A nanobody against the phospholipid transport system transporter-binding protein: what each replacement does at the modelled interface

The chemical problem at this site is its mixed character. The target, the phospholipid transport system transporter-binding protein from Gammaproteobacteria, presents a greasy surface of leucine, isoleucine, alanine and proline, assembled from helices, a strand and the loops between them. Acidic and basic side chains sit around that surface, and stretches of backbone are open to hydrogen bonding. A binder has to cover the greasy part without stranding polar groups, and still meet the charges at the edges.

Target sequence: MSSLELVGGVMRLAGELDHATVGSLRQQAARLLRAESARDVIVDCSGVTRSNSAGLALLLAILRDGAVLDKTISISHLPAEMQQMARVCELAAILQPAS

Starting nanobody sequence: QVQLVESGGGSVQAGGSLRLSCAASGNVSSIETVGWFRQAPGKEREGVAALLINLGITYYADSVKGRFTVSLDNAKNTVYLQMNSLKPEDTALYYCAASNLINFKGALRPSKYDYWGQGTQVTVSA

Here is the predicted structure of the unmutated complex.
């Protein structure tokens, strides 16, 4: 089970993030960001129970969509496995959109 | 709560170097982003450098790129700002700040930080 909502500039991501769930979550996130009036959005990952490389790809897509919309995205409670994957894959340049 | 204490400020001649330290205490495990800011008299506080502690990503203001380097000593819970090739324009009160958020695009914006030190003065004479 997975879920995504955006209320008051806080995008709450919850549940398992894997190949089966990320496709619909990505479409939901893009729709919610376009509708959000706040320029500063926090992606709160505290509800994520399990994740893999598909979950990291989702977060990167959210960061990219935010940059296109001229929004500032911050992350709270990034799961440890995603942090480790980002470091191992040298994704620093990918996590720094268009700056 | 997080407490931040800056040190290492002082007076140097143009072309000189200084290393600032920001020692953190309290609930330091929750910190994700540390930033260095500065404020010259009559000017607004501006972002100088930032570090995403766990991701290892750094940001620098254009005015200090190539001259300033931010680094972390996890064992001492201390973030450093190495300032080389200092100019009179670098004269300011330097602040350390911390956030529980991973700040990307906004890492040099003061509004993204919740914890602040008292500041340490840096004076660069011509």
């Amino acid at each position: 089970m997975s879920s995504l909502e955006l209320v008051g500039g806080v995008m709450r991501l919850a549940g398992e993030l894997d190949h089966a769930t990320v496709g619909s979550l990505r479409q939901q996130a893009a729709r919610l960001l376009r509708a959000e009036s706040a320029r500063d959005v926090i992606v709160d990952c505290s509800g994520v129970t399990r994740s893999n490389s598909a979950g990291l790809a989702l977060l990167l897509a959210i960061l990219r969509d935010g940059a296109v919309l001229d929004k500032t995205i911050s992350i709270s409670h990034l799961p440890a496995e995603m942090q480790q994957m980002a470091r191992v894959c040298e994704l620093a340049a990918i996590l720094q959109p268009a700056s | 709560q997080v407490q931040l204490v800056e040190s290492g400020g002082g007076s140097v001649q143009a072309g000189g170097s200084l290393r600032l330290s920001c020692a953190a205490s309290g609930n330091v495990s929750s910190i994700e982003t540390v930033g260095w800011f500065r404020q010259a008299p009559g000017k607004e506080r501006e972002g100088v450098a930032a570090l995403l502690i766990n991701l290892g990503i750094t940001y620098y203001a254009d005015s200090v790129k190539g001259r300033f380097t931010v680094s972390l000593d996890n064992a001492k819970n201390t973030v450093y700002l190495q300032m080389n090739s200092l100019k009179p324009e670098d004269t300011a009160l330097y602040y350390c700040a911390a956030s529980n958020l991973i700040n990307f695009k906004g890492a040099l914006r003061p509004s993204k930080y919740d914890y602040w030190g008292q500041g340490t003065q840096v004076t660069v004479s011509a």

Residues are numbered sequentially along each chain as shown. The structures and the rankings alike are computed, so every binding effect described here is an estimate that awaits experimental confirmation.

The starting nanobody uses two loops. In CDR3, Leu101, Ile102 and Phe104 cover the target's hydrophobic strand and helix residues, with the backbone of Ile102 hydrogen-bonded to that of the target's Ile75. Lys105 forms a salt bridge with the target's Asp70, while Arg109 and Lys112 both do so with its Asp40. In CDR2, Leu55, Ile57 and Tyr59 reach the target's Leu78, Gln83, Ala92, Leu95 and Gln96, and the backbone of Asn54 hydrogen-bonds to its Arg87. Each trial below is compared with the parent sequence, meaning the best design so far.

1. Trial 1 combines Lys105Arg and Leu108Phe, both in CDR3. The pair is a better predicted binder and becomes the parent sequence. Lys105 had paired with the target's Asp70; Arg105 gives up that salt bridge and lies against Ala67 and Leu95 instead. Leu108 had no steady partner, whereas Phe108 rests on the target's Pro97. A plausible reason is the added hydrophobic contact, but the two replacements are not separated here.

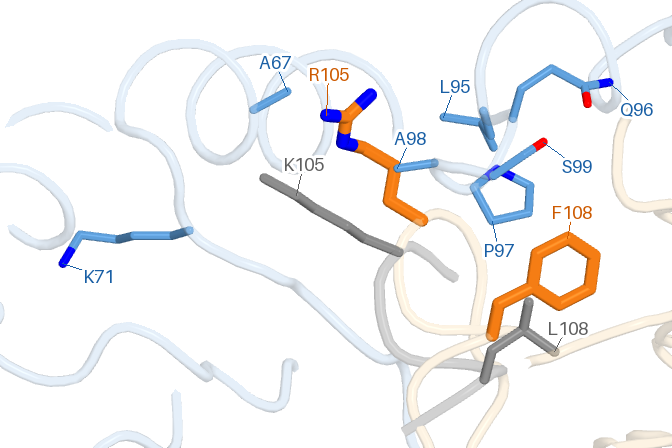
Lys105Arg and Leu108Phe near target residues Ala67, Leu95 and Pro97, with the old side chains in gray, the new ones in orange and the target's residues in blue. Each close-up shows one of several predicted models, with close polar atoms joined by dashes; the text follows the consensus of the predictions, so the two can differ.

2. Trial 2 makes the single replacement Arg105Ala in CDR3. It ranks far worse, and the parent sequence stays. Arg105 had lain along the target's Ala67 and Leu95; with Ala105 the model no longer settles on a dependable placement, so there are no new contacts to read. The likely cause is the loss of a long side chain that a single methyl group cannot replace.

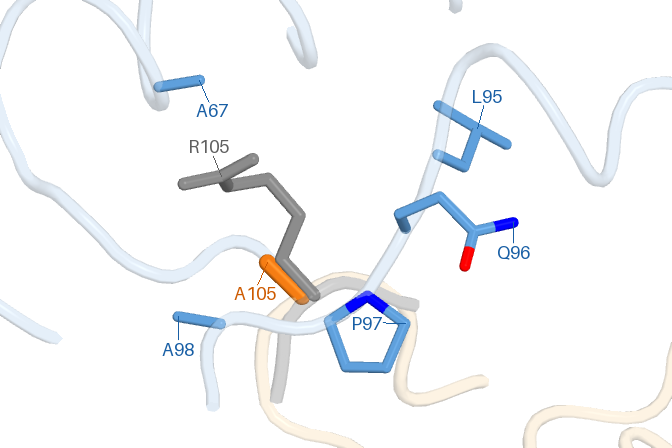
Arg105Ala, drawn with target residues Ala67, Leu95, Gln96, Pro97 and Ala98.

3. Trial 3 places valine at the same position, Arg105Val. The modelled interface deteriorates greatly, and the parent sequence is retained. The contacts of Arg105 with the target's Ala67 and Leu95 are again replaced by an unreliable placement. Valine is hydrophobic but short and uncharged, so greasiness alone does not appear to stand in for arginine's length and charge.

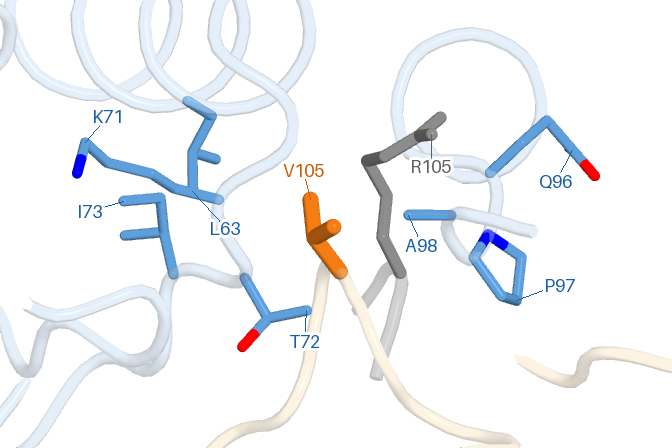
Arg105Val, drawn with target residues Leu63, Lys71, Thr72, Gln96 and Pro97.

4. Trial 4 is Leu55Trp, in CDR2. It is a far poorer predicted binder and is not carried forward. Leu55 sits against the target's Gln83 in the parent sequence, while Trp55 comes with no trustworthy pose. Tryptophan is much bulkier than leucine, and lack of room is a reasonable guess, though the contacts cannot confirm it.

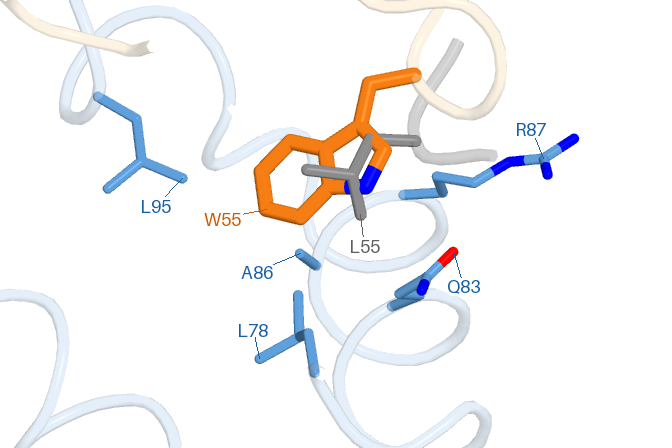
Leu55Trp, drawn with target residues Leu78, Gln83, Ala86, Arg87 and Leu95.

5. Trial 5 combines Leu55Tyr in CDR2 with Leu101Tyr and Gly106Ala in CDR3. The set ranks worse, leaving the parent sequence in place. The nanobody is now modelled in a different pose. Tyr55 touches the target's Met85, Val88 and Cys89 rather than Gln83. Leu101 had covered Ile42, Ser74 and Ser76; Tyr101 instead meets Asp18, Arg50 and Ser51, with a hydrogen bond to Asp18. Gly106 had only a marginal contact with Thr72, and Ala106 has none that lasts. The polar hydroxyl of tyrosine may favor the new surroundings of position 101, but no single replacement can be held responsible.

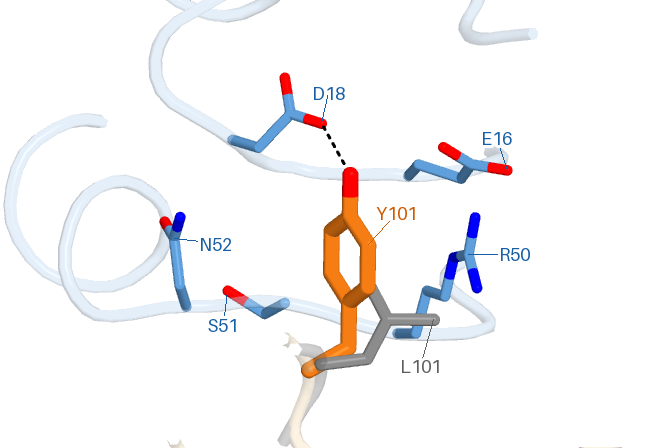
Leu101Tyr beside target residues Asp18, Arg50 and Ser51, with the old binder laid onto the new pose.

6. Trial 6 is Phe104Trp, in CDR3. This single replacement is a far poorer predicted binder, so the parent sequence is unchanged. Phe104 lies among the target's Leu63, Ile75 and Leu95, a wholly hydrophobic group. Trp104 is also aromatic, yet the model finds no placement it can support. The larger ring system may be too big for the space that phenylalanine fills.

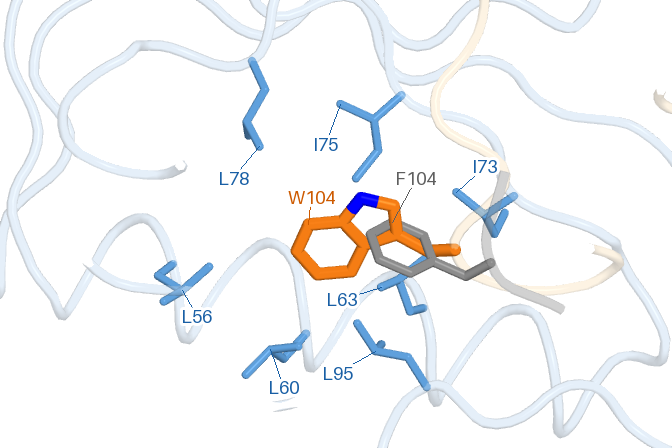
Phe104Trp, drawn with target residues Leu60, Leu63, Ile75, Leu78 and Leu95.

7. Trial 7 is Gly56Glu, in CDR2. The modelled interface improves, and Glu56 enters the parent sequence. Gly56 has no side chain and made no steady contact; Glu56 reaches the target's Arg87 and lies against it. Opposite charges offer a simple explanation, since a negative side chain now neighbors a positive one.

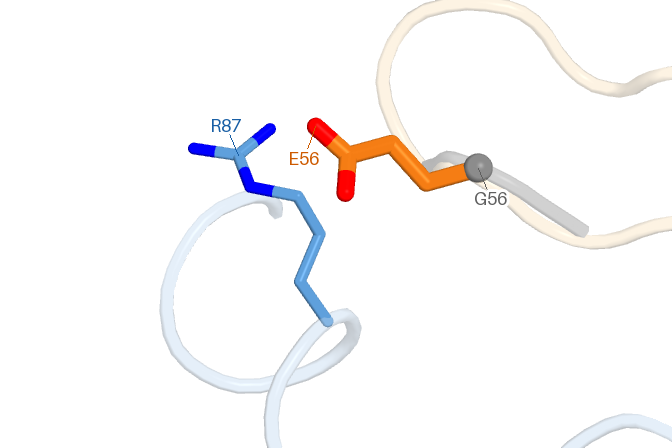
Gly56Glu beside the target's Arg87.

8. Trial 8 combines Glu56Gln in CDR2 with Phe104Gln in CDR3. The double replacement ranks far worse, and neither is kept. Gln56 still touches the target's Arg87, but without a negative charge. Gln104 leaves Leu63 and Ile75, and its side chain hydrogen-bonds to the backbone of the target's Leu95 and Gln96. Arg105 gains a salt bridge with Asp70, while Phe108 loses Pro97. New polar contacts therefore do not rescue the design; the loss of hydrophobic cover at position 104 is a likely contributor, though the pair is not separated.

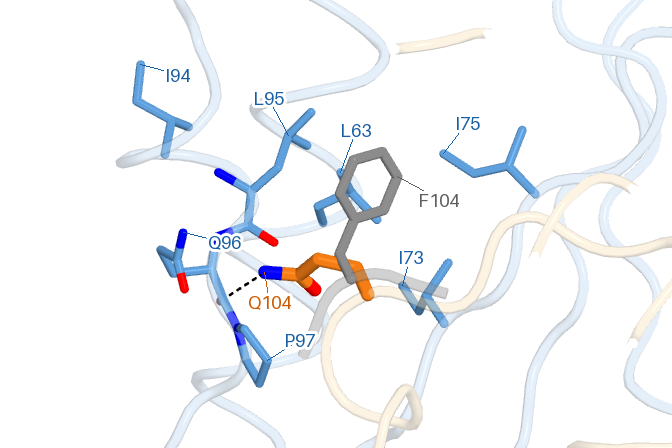
Phe104Gln, drawn with target residues Leu63, Ile75, Leu95 and Gln96.

9. Trial 9 is Phe108Tyr, in CDR3. It is a poorer predicted binder, and Phe108 remains in the parent sequence. Both side chains rest on the target's Pro97, so the listed contacts do not explain the drop. Tyrosine differs by one polar hydroxyl, which finds no hydrogen-bonding partner here and may be a small burden beside proline.

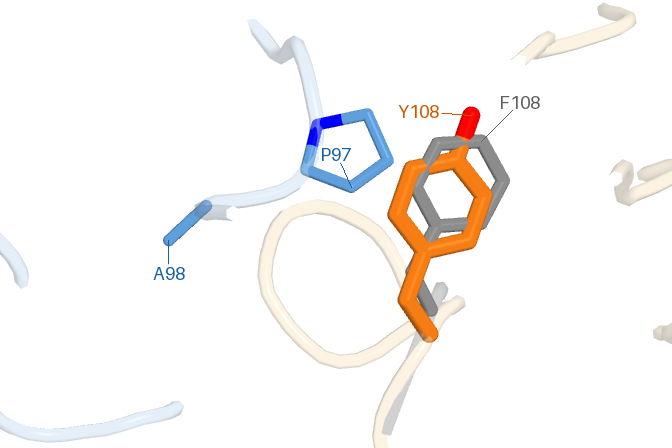
Phe108Tyr beside target residues Pro97 and Ala98.

10. Trial 10 puts tyrosine at three CDR3 positions: Leu101Tyr, Phe108Tyr and Arg109Tyr. The modelled interface deteriorates greatly, and the parent sequence stands. Before the change, Leu101 covers the target's Ile42, Ser74 and Ser76, Phe108 meets Pro97, and Arg109 pairs with Asp40 and hydrogen-bonds to Thr72. Afterward none of the three has a reliable position. Tyrosine cannot supply arginine's positive charge opposite Asp40, which may matter, but the shares of the three cannot be told apart.

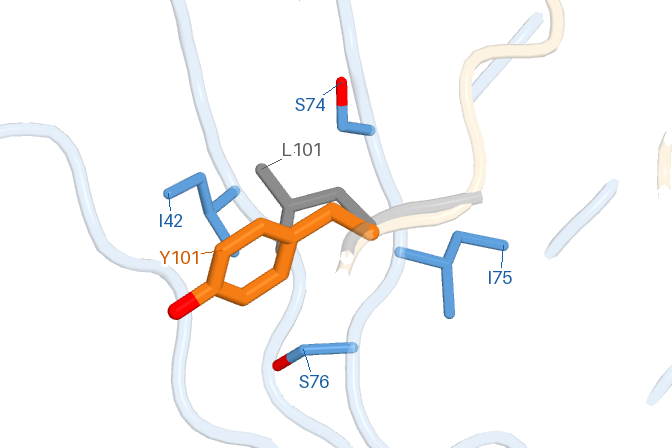
Leu101Tyr near target residues Ile42, Ser74, Ile75 and Ser76, with the variant laid onto the parent's pose.

11. Trial 11 combines Ile57Arg in CDR2 with Asn103Leu and Lys112Phe in CDR3. The trio is a better predicted binder, and all three replacements join the parent sequence. Ile57 had touched only the target's Ala92; the side chain of Arg57 hydrogen-bonds to the backbone of Ala86, Arg87 and Cys89 and lies against Leu91. Leu103 gives up a hydrogen bond to Ser74 and keeps only a faint contact there. Phe112 adds Asp40 to the Thr72 contact of Lys112. Nearby, Glu56 now forms a salt bridge with Arg87, while Tyr59 loses contacts with Ala92 and Leu95. The new hydrogen bonds of Arg57 are the most visible gain, but credit belongs to the set.

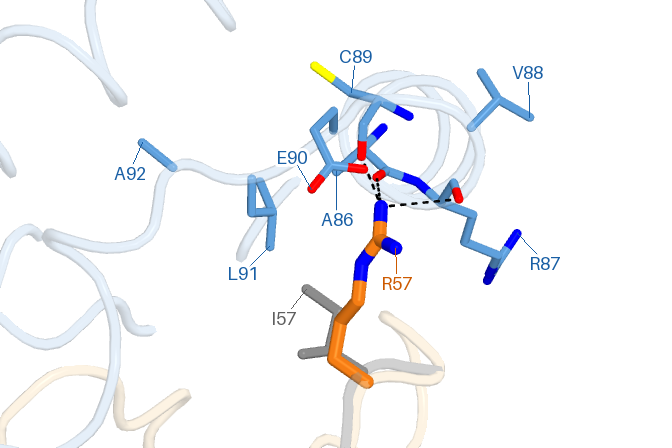
Ile57Arg, drawn with target residues Ala86, Arg87, Cys89 and Leu91.

12. Trial 12 combines Gly106Asp and Phe112Arg, both in CDR3. The pair ranks about the same, so the parent sequence is kept. Asp106 makes a fuller contact with the target's Thr72 than Gly106 did. Arg112 trades the contacts of Phe112 with Asp40 and Thr72 for a hydrogen bond to Ser74. Elsewhere, Phe104 loses Leu95, and Arg105 exchanges a backbone hydrogen bond with Ala98 for a side-chain one to the backbone of Ile94. Gains and losses seem to offset each other.

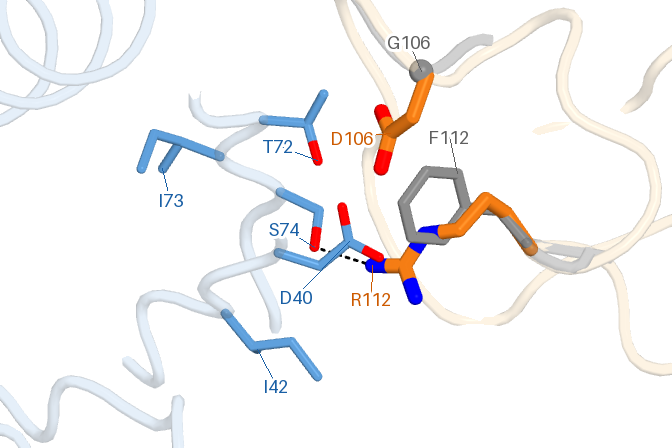
Gly106Asp and Phe112Arg, drawn with target residues Asp40, Thr72 and Ser74.

13. Trial 13 combines Tyr59Thr in CDR2 with Phe104Trp in CDR3. It is a far poorer predicted binder and changes nothing in the parent sequence. Tyr59 had touched the target's Gln96 and Pro97; the smaller Thr59 holds no steady contact. Trp104 keeps Leu63 and Leu95 but loses Ile75, and Arg105 loses Ile94 and its backbone hydrogen bond with Ala98. Phe104Trp alone also ranks far worse in trial 6, so its size may account for much of this result; the share of Tyr59Thr remains unknown.

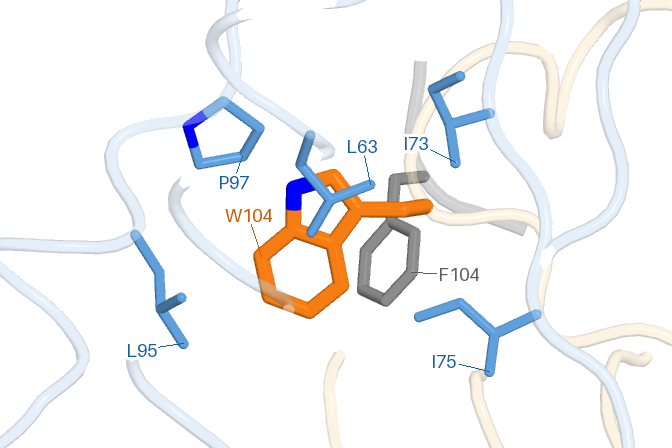
Phe104Trp, drawn with target residues Leu63, Ile75, Leu95 and Pro97.

14. Trial 14 combines Ile102Thr and Phe104Leu in CDR3. The modelled interface deteriorates greatly, and both original residues stay. Ile102 covers the target's Ile75 and Leu78 as well as sharing a backbone hydrogen bond with Ile75, and Phe104 fills the space by Leu63, Ile75 and Leu95. The variant has no dependable pose. Threonine is more polar than isoleucine and leucine lacks an aromatic ring, so weaker hydrophobic cover is a fair inference for the pair.

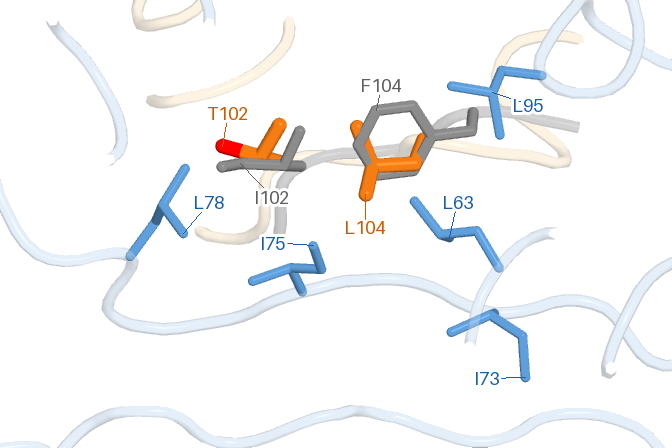
Ile102Thr and Phe104Leu near target residues Leu63, Ile75, Leu78 and Leu95, with the variant laid onto the parent's pose.

15. Trial 15 combines Leu55Tyr and Arg57His, both in CDR2. The pair ranks far worse, and the parent sequence is unaltered. Leu55 touches the target's Gln83, and Arg57 holds the backbone of Ala86, Arg87 and Cys89; neither replacement is placed with any confidence. Histidine is shorter than arginine and mostly uncharged, which may cost those hydrogen bonds, but Leu55Tyr could contribute equally.

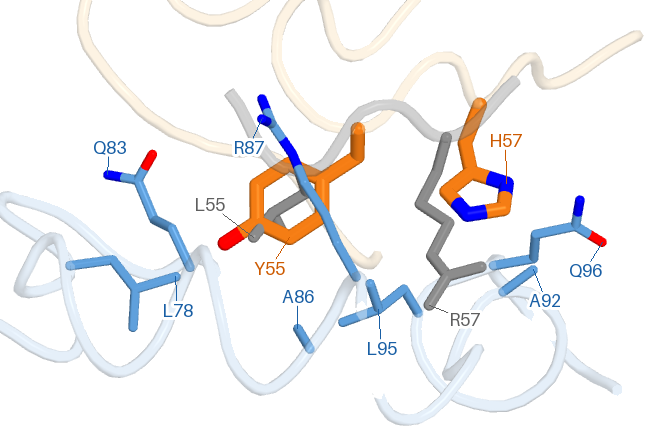
Leu55Tyr and Arg57His, drawn with target residues Gln83, Ala86, Arg87 and Leu95.

16. Trial 16 combines Arg57Thr in CDR2 with Arg105Lys in CDR3. It is a far poorer predicted binder, and both arginines remain. Arg57 carries the backbone hydrogen bonds just described, and Arg105 lies along the target's Ala67, Ile94 and Leu95. The variant has no reliable pose. Threonine is too short to match arginine's reach, while lysine keeps the positive charge, so the change at position 57 may weigh more; the trial does not settle it.

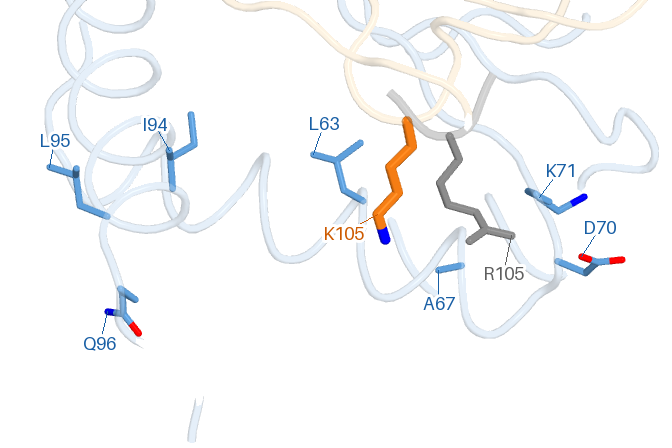
Arg105Lys, drawn with target residues Ala67, Asp70, Ile94 and Leu95.

17. Trial 17 combines Arg57Ile in CDR2 with Arg105Lys and Phe108Leu in CDR3. The trio ranks far worse, and the parent sequence stands. All three residues are those of the starting nanobody, which had a modelled interface of its own, yet beside the other accumulated replacements they yield no dependable pose. Lost are Arg57's backbone hydrogen bonds, Arg105's hydrophobic contacts and Phe108's hold on the target's Pro97. The contacts do not show which loss matters most.

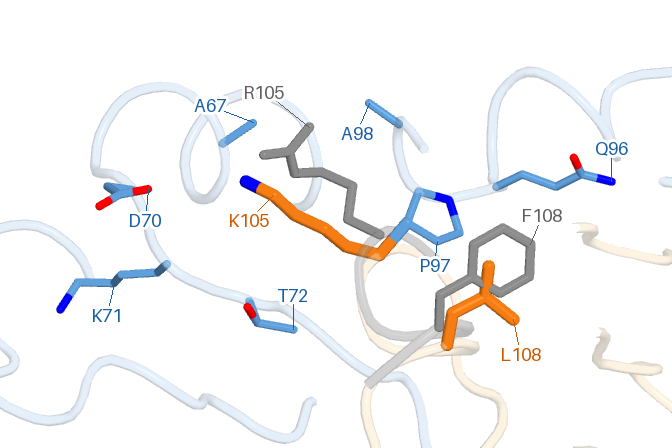
Arg105Lys and Phe108Leu, drawn with target residues Ala67, Asp70, Lys71, Pro97 and Ala98.

The best design overall is the one produced in trial 11. It carries Gly56Glu, Ile57Arg, Asn103Leu, Lys105Arg, Leu108Phe and Lys112Phe, and is a far better predicted binder than the starting nanobody.

Final nanobody sequence: QVQLVESGGGSVQAGGSLRLSCAASGNVSSIETVGWFRQAPGKEREGVAALLINLERTYYADSVKGRFTVSLDNAKNTVYLQMNSLKPEDTALYYCAASNLILFRGAFRPSFYDYWGQGTQVTVSA

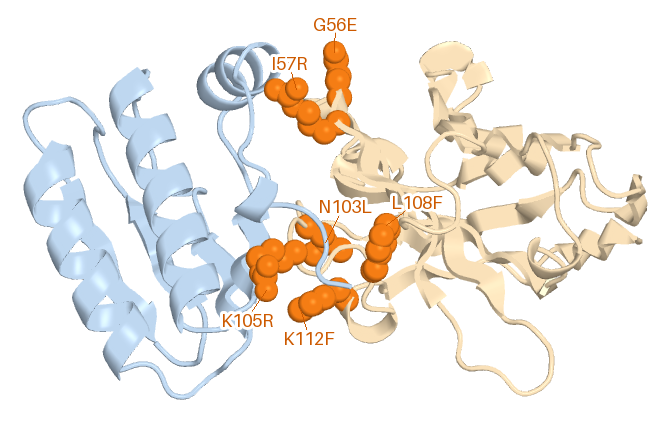
The whole final complex, with the target in pale blue, the binder in pale orange and the side chains that differ from the start as orange spheres.

What the predictions favor for this target is a hydrophobic CDR3 center flanked by well-placed charges. Position 104 calls for phenylalanine: tryptophan alone ranks far worse, and glutamine and leucine do so in combinations. Ile102 and Leu101 appear to suit the strand around the target's Ile75, though their replacements were never tried alone. Position 105 favors arginine; alanine and valine are each far worse there, while lysine's standing is less certain because it was always changed in company. Position 108 prefers phenylalanine over tyrosine against the target's Pro97.

In CDR2, a negative side chain at position 56 suits the target's Arg87, and arginine at 57 can reach the backbone beside it, although its benefit was not isolated. Leu55 is best left as it is, since tryptophan alone ranks far worse and tyrosine appears only in sets that fall behind. Arg109, opposite the target's Asp40, is worth keeping, with the caution that its one replacement came with two others. Position 112 looks more tolerant, as arginine there, together with Asp106, ranks level with phenylalanine. The main things to avoid are oversized rings at 55 and 104, short side chains at 105, and polar substitutes for the hydrophobic residues at the center.